Interviewer: The target is a phosphoesterase from unclassified Candidatus Altiarchaeales, possibly one domain of it: MTKIGIISDTHIPTAAEEIPEPVLDEFSNVDEILHAGDFVSIEVLNILRDIAPTTGVKGNMDLFEVKMPAYRELKIGDLKIGLIHNAGSYRENPVKNPLNLAKSKGVDVLVYGHTHARFMKKIDDILLLNPGSPTSADSMGFMTAEICGKEIKVNIFEI

The starting nanobody, numbered sequentially along its chain, is: QVQLQESGGGLVQAGGSLRLSCAASGRTDDIAAMAWFRQTPGKEREFVAAIDWSDGSTLYADSVKGRLTISRGNAKNTVSLQMNVLKPDDTAVYYCAALVISGYEADDYWGQGTQVTVSS

Where do they meet?

Designer: Mostly at the target's loops. Binder A32, A33, A35, D52 and L99 cover target N60, M61 and L63, while binder L59 rests on T14. In CDR3, Y104 reaches target A70, Y71 and K105, and D108 forms a salt bridge with K58. All structures and outcomes here are computed, and no affinity is measured.

Interviewer: What happens with D52N in CDR2 and L99R in CDR3?

Designer: The variant ranks higher and becomes the parent sequence. N52 keeps the contact with target M61. R99 gives up leucine's contact with L63 but hydrogen-bonds to the target backbone at G59, N60 and D62. Those bonds may outweigh having positive K58 nearby, though neither swap can take sole credit.

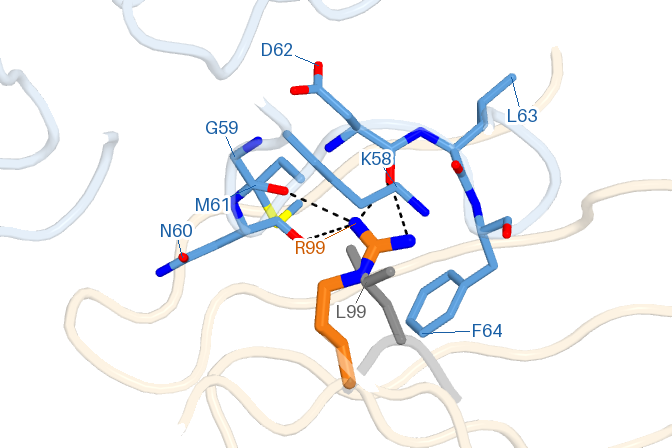
L99R beside target K58 through F64, with the old side chain gray, the new one orange and the target blue. These views use one predicted model apiece and draw its polar contacts as dashes; a bond that most other predictions lack is treated as absent in the text.

Interviewer: And A98G, in CDR3?

Designer: It ranks about level, so the parent sequence stays. Both residues only graze target F64, suggesting the methyl group adds little.

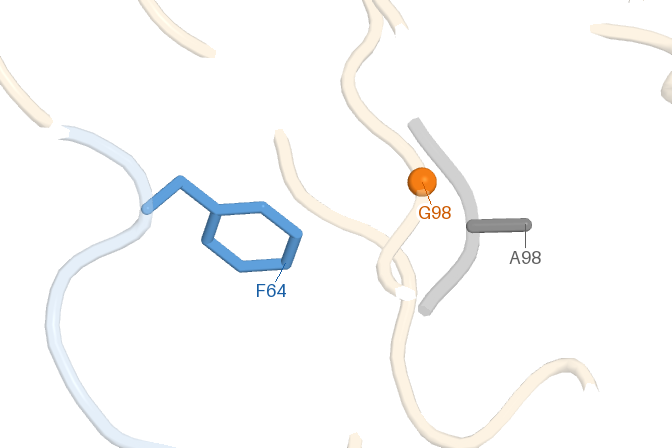
A98G with target F64.

Interviewer: How about S54I in CDR2 with I101V in CDR3?

Designer: That pair comes out far behind in the prediction. S54 had slight contact with target H114, and I101 with N60. The variant has no reliable placement, so contacts cannot explain the drop.

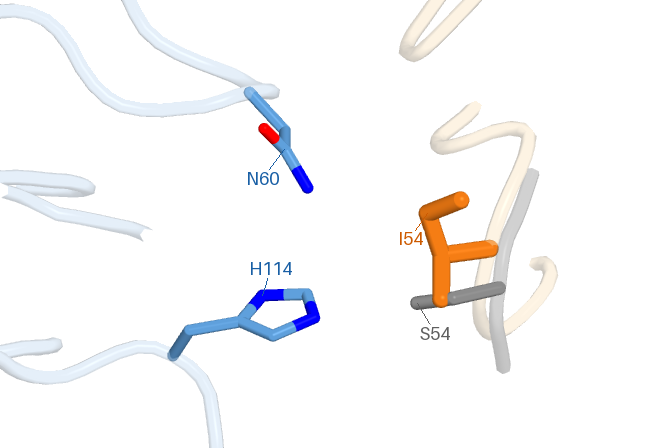
S54I with target N60 and H114.

Interviewer: What about A97F and E105F, both in CDR3?

Designer: They come out ahead, and both carry forward. Position 97 trades target F64 for L63, a hydrophobic partner suited to an aromatic ring. F105 only brushes A70, as glutamate did. Binder A50 also gains contact with M61, and N52 a hydrogen bond to N60. Either swap could be responsible.

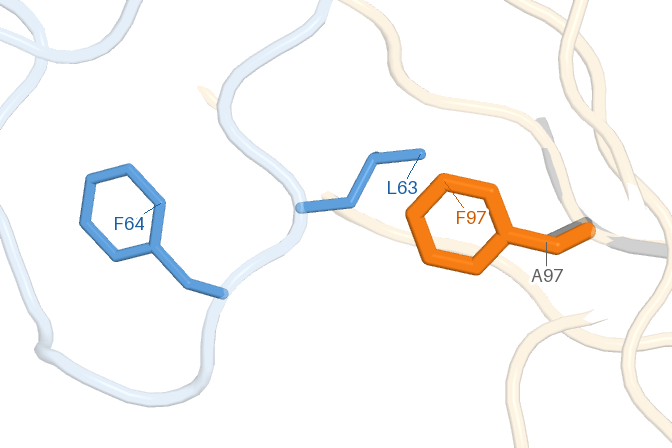
A97F with target L63 and F64.

Interviewer: Then F105M?

Designer: Methionine ranks lower. The ring's faint contact with target A70 goes, and nothing steady replaces it. So small a loss hardly explains the result.

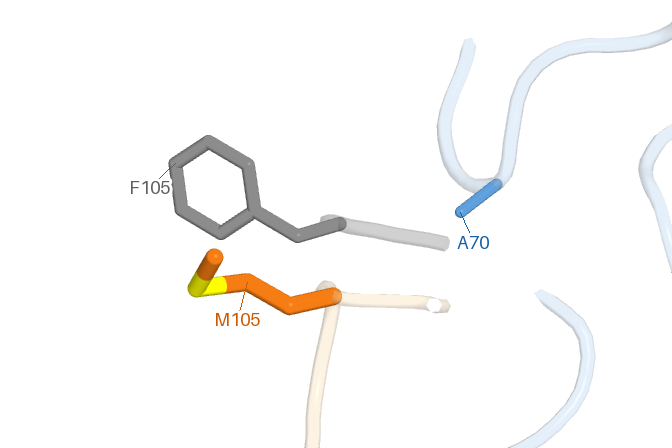
F105M with target A70.

Interviewer: What do S54D and L59T do in CDR2?

Designer: The variant falls far behind. D54 hydrogen-bonds to target N60 and H114, which serine scarcely reached, and T59 still meets T14, but binder A50 loses M61. The new bonds may not repay stripping water from a carboxylate, or the loss of leucine may matter.

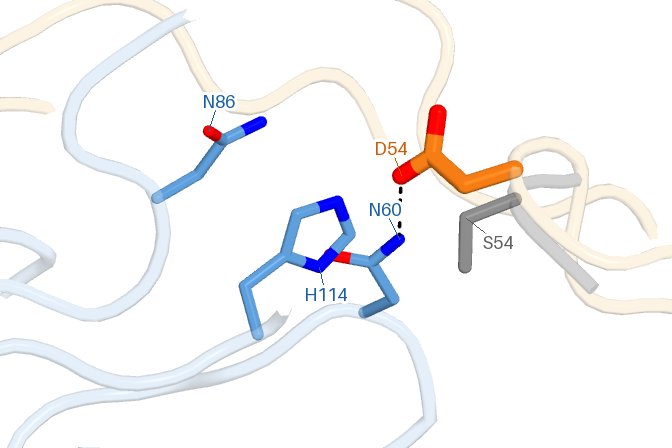
S54D with target N60, N86 and H114.

Interviewer: Suppose I51F in CDR2 joins F105L and D108W in CDR3?

Designer: Together they rank much lower. F51 loses isoleucine's slight contact with target M61, and L105 still skims A70. Position 108 leaves K58 for E65 and K67, hydrogen-bonding to E65. Despite gains elsewhere, binder R99 loses its bond to G59, A50 loses M61 and Y104 loses K105, suggesting a costly shift of the interface.

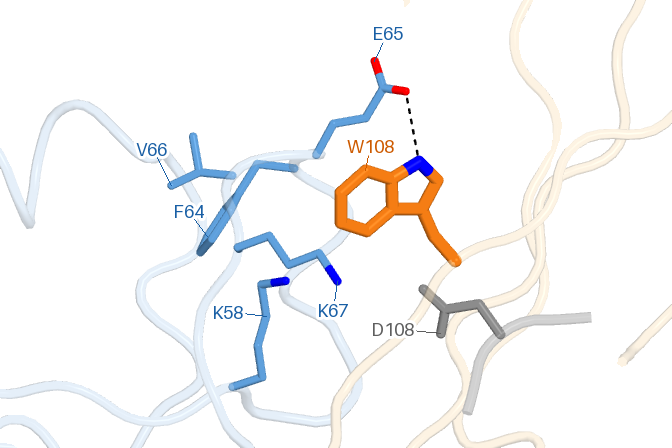
D108W with target K58 and F64 through K67.

Interviewer: And S57T, in CDR2?

Designer: The ranking is essentially unchanged, and serine stays. Either side chain sits at the fringe of target M61, where an extra methyl seems to matter little.

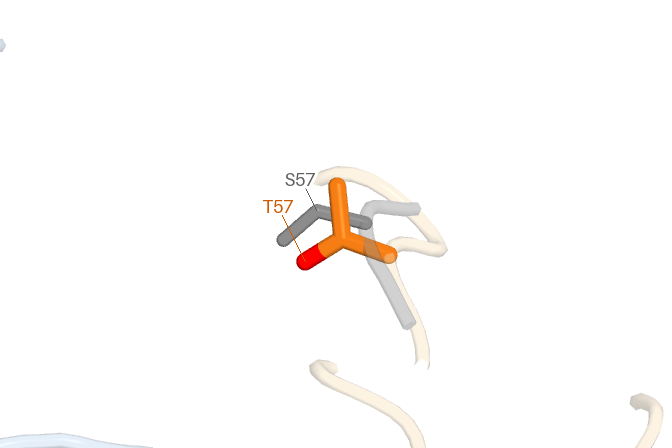
S57T, with no target residue close enough to be drawn.

Interviewer: What does Y104F do in CDR3?

Designer: It comes out ahead and enters the parent sequence. The ring keeps target Y71, L101 and K105 and adds I84. These offer a largely hydrophobic surface, counting lysine's carbon chain, which probably suits a ring without a hydroxyl.

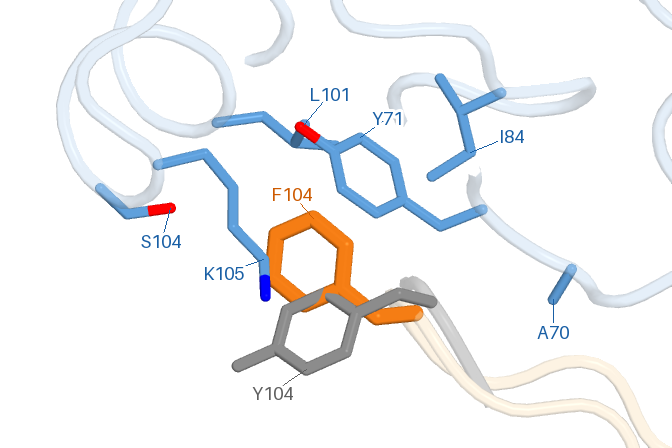
Y104F with target A70, Y71, I84, L101, S104 and K105.

Interviewer: What if R99L restores the starting leucine?

Designer: The variant ranks far lower. Leucine returns to target L63 but cannot make arginine's side-chain hydrogen bonds to the G59 and D62 backbone. Binder A32 also loses its bond to N60, and F47 its contact with L63. This single swap shows that arginine matters in the prediction, even beside K58.

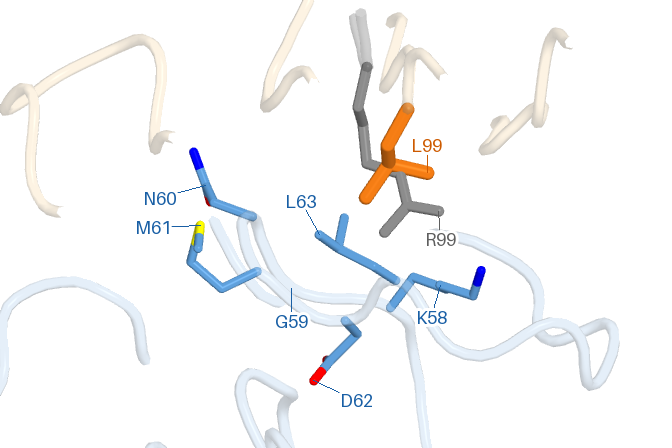
R99L with target K58 through L63.

Interviewer: How does S54I fare alone?

Designer: It lands well behind the parent sequence, a large drop. Isoleucine presses against target H114, but binder A32 loses its backbone bond to N60 and A50 loses M61. In this setting, the added bulk may displace its neighbours.

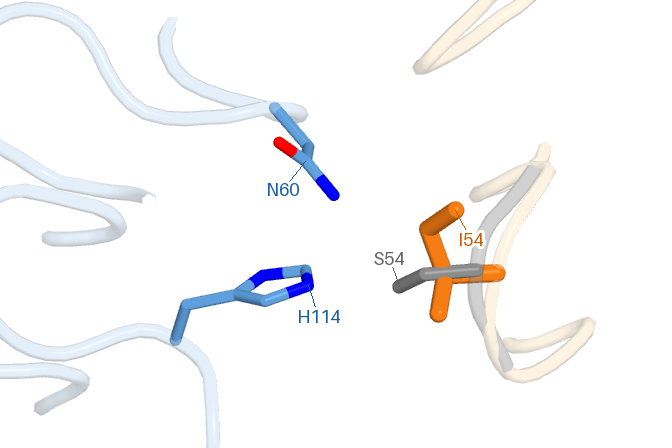
S54I with target N60 and H114.

Interviewer: And G103R, in CDR3?

Designer: That ranks lower. Glycine lay just within reach of target I84, whereas arginine extends to A87 and N97. Next door, binder F104 loses Y71 and I84, so the side chain plausibly pushes that ring out of place.

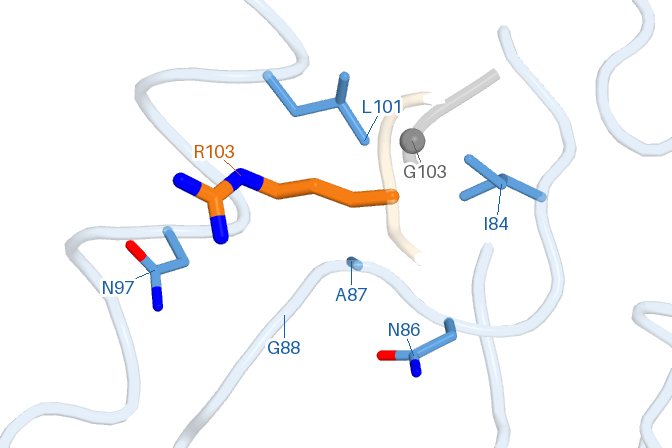
G103R with target I84, N86, A87, G88, N97 and L101.

Interviewer: What about A33L in CDR1 with G103Y?

Designer: They come out far behind. A33 lightly touched target N60 and M61, and G103 touched I84. Enlarging them may crowd the interface, but the model cannot place this variant with confidence.

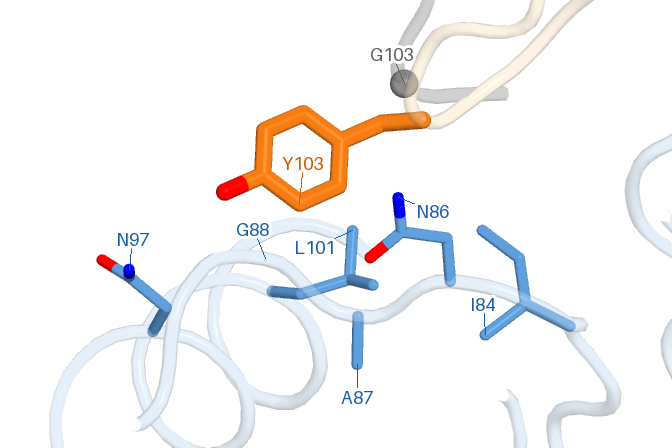
G103Y with target I84, N86, A87, G88, N97 and L101.

Interviewer: And I51W with R99W?

Designer: This variant also ranks much lower. I51 was marginal to target M61, while R99 bonded to the G59 and D62 backbone. Losing arginine is a likely cost, given R99L, but no dependable complex emerges to confirm it.

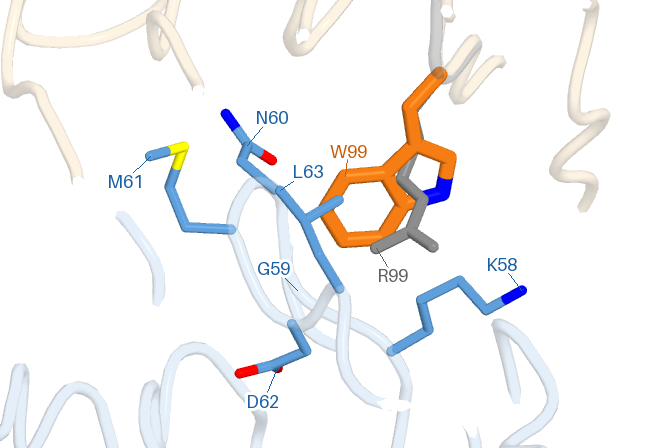
R99W, laid onto the earlier design's pose, with target K58 through L63.

Interviewer: What happens with A50F, in CDR2?

Designer: It drops far behind. Alanine sat against target M61, and with phenylalanine the binding position becomes uncertain. There may be no room for a ring.

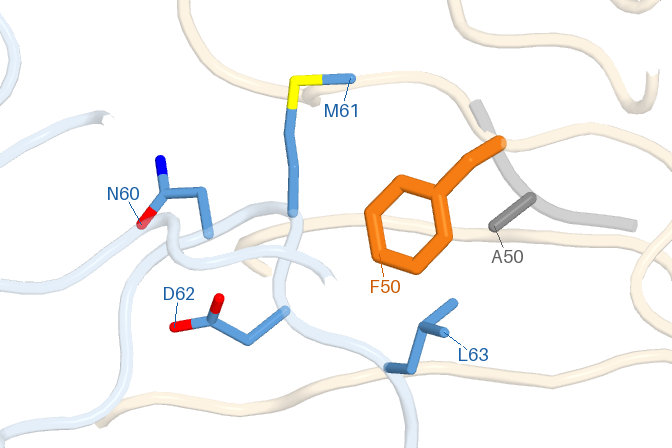
A50F with target N60 through L63.

Interviewer: How about A50G with L59F?

Designer: The pair ranks far lower. F59 settles on target P13, T14 and V40, which leucine only skirted, but G50 keeps just a faint contact with M61 and L63. Alanine's methyl may be needed, although the ring could also be at fault.

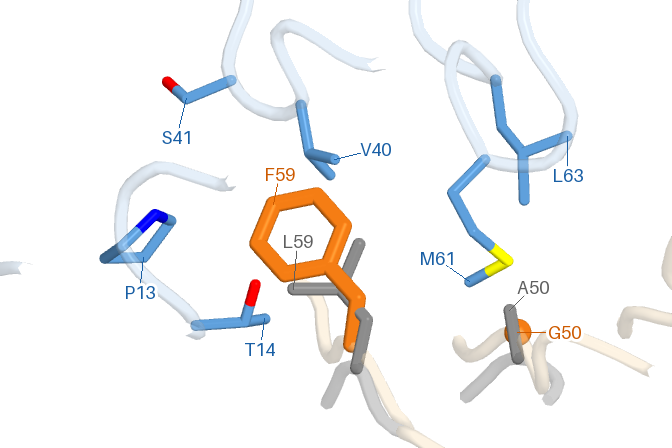
L59F and A50G with target P13, T14, V40, S41, M61 and L63.

Interviewer: And S54L?

Designer: Leucine comes out far behind too. It lies against target H114, where serine only approached H114 and N60. That gain doesn't explain the drop, but like S54I it suggests this parent sequence accommodates bulk there poorly.

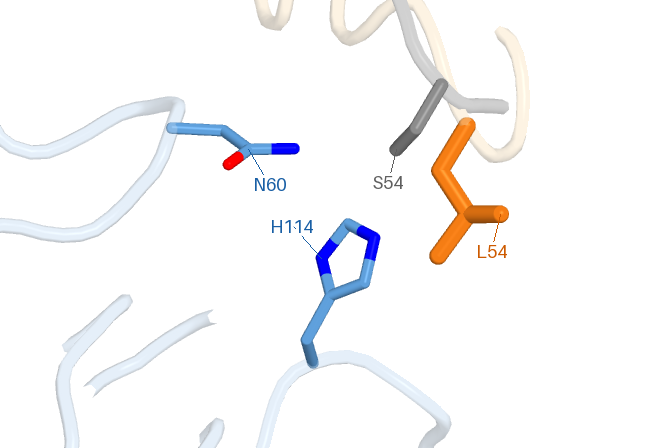
S54L with target N60 and H114.

Interviewer: What about A32G in CDR1, together with S54I and I101V?

Designer: The trio ranks higher and carries forward. G32 loses alanine's backbone bond to target N60, and I54 meets H114. Position 101 moves from G59 to H85 and gains a backbone bond to N86. Binder A33 and R99 pick up contact with N60, though N52's bond to it and the D108 salt bridge with K58 go. Glycine may let the loops resettle around isoleucine. That remains an inference, because the earlier S54I and I101V variant also had a different parent sequence.

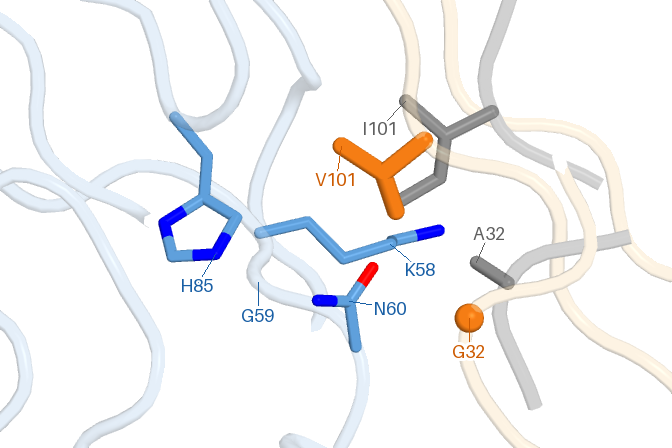
I101V and A32G with target K58, G59, N60 and H85.

Interviewer: Which design is best overall?

Designer: That one, with A32G, D52N, S54I, A97F, L99R, I101V, Y104F and E105F. It ranks far above the start, and its predicted interface is confident: QVQLQESGGGLVQAGGSLRLSCAASGRTDDIGAMAWFRQTPGKEREFVAAINWIDGSTLYADSVKGRLTISRGNAKNTVSLQMNVLKPDDTAVYYCFARVVSGFFADDYWGQGTQVTVSS

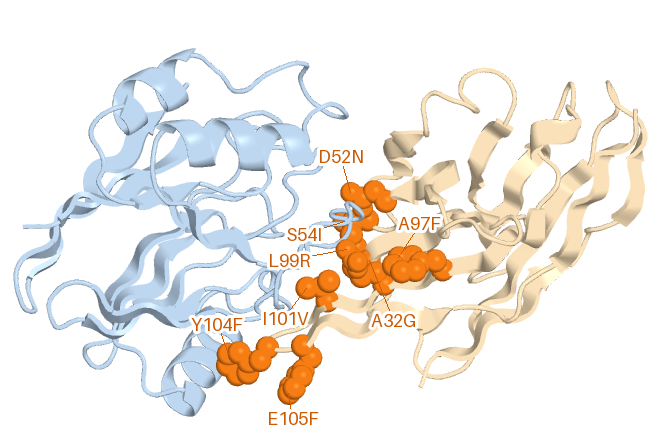
The whole final complex, target pale blue and binder pale orange, with side chains that differ from the start as orange spheres.

Interviewer: So what does this target want from a binder?

Designer: The predictions favor arginine at 99, bonding to the target backbone at G59 and D62, and phenylalanine at 104 against Y71, I84, L101 and K105. They favor keeping alanine at 50 against M61 and glycine at 103, whose backbone bonds to N86. The best design also covers target L63 with F47 and F97, M61 with N52, and P13 and T14 with L59, though these residues' individual worth is unknown. Phenylalanine is preferred to methionine at 105.

Isoleucine at 54 is favored only alongside G32 and V101. The predictions argue against adding bulk at 54 alone, a ring at 50, a large side chain at 103, or replacing R99. Extra contacts often fail to help when those around target M61 or binder 104 are lost.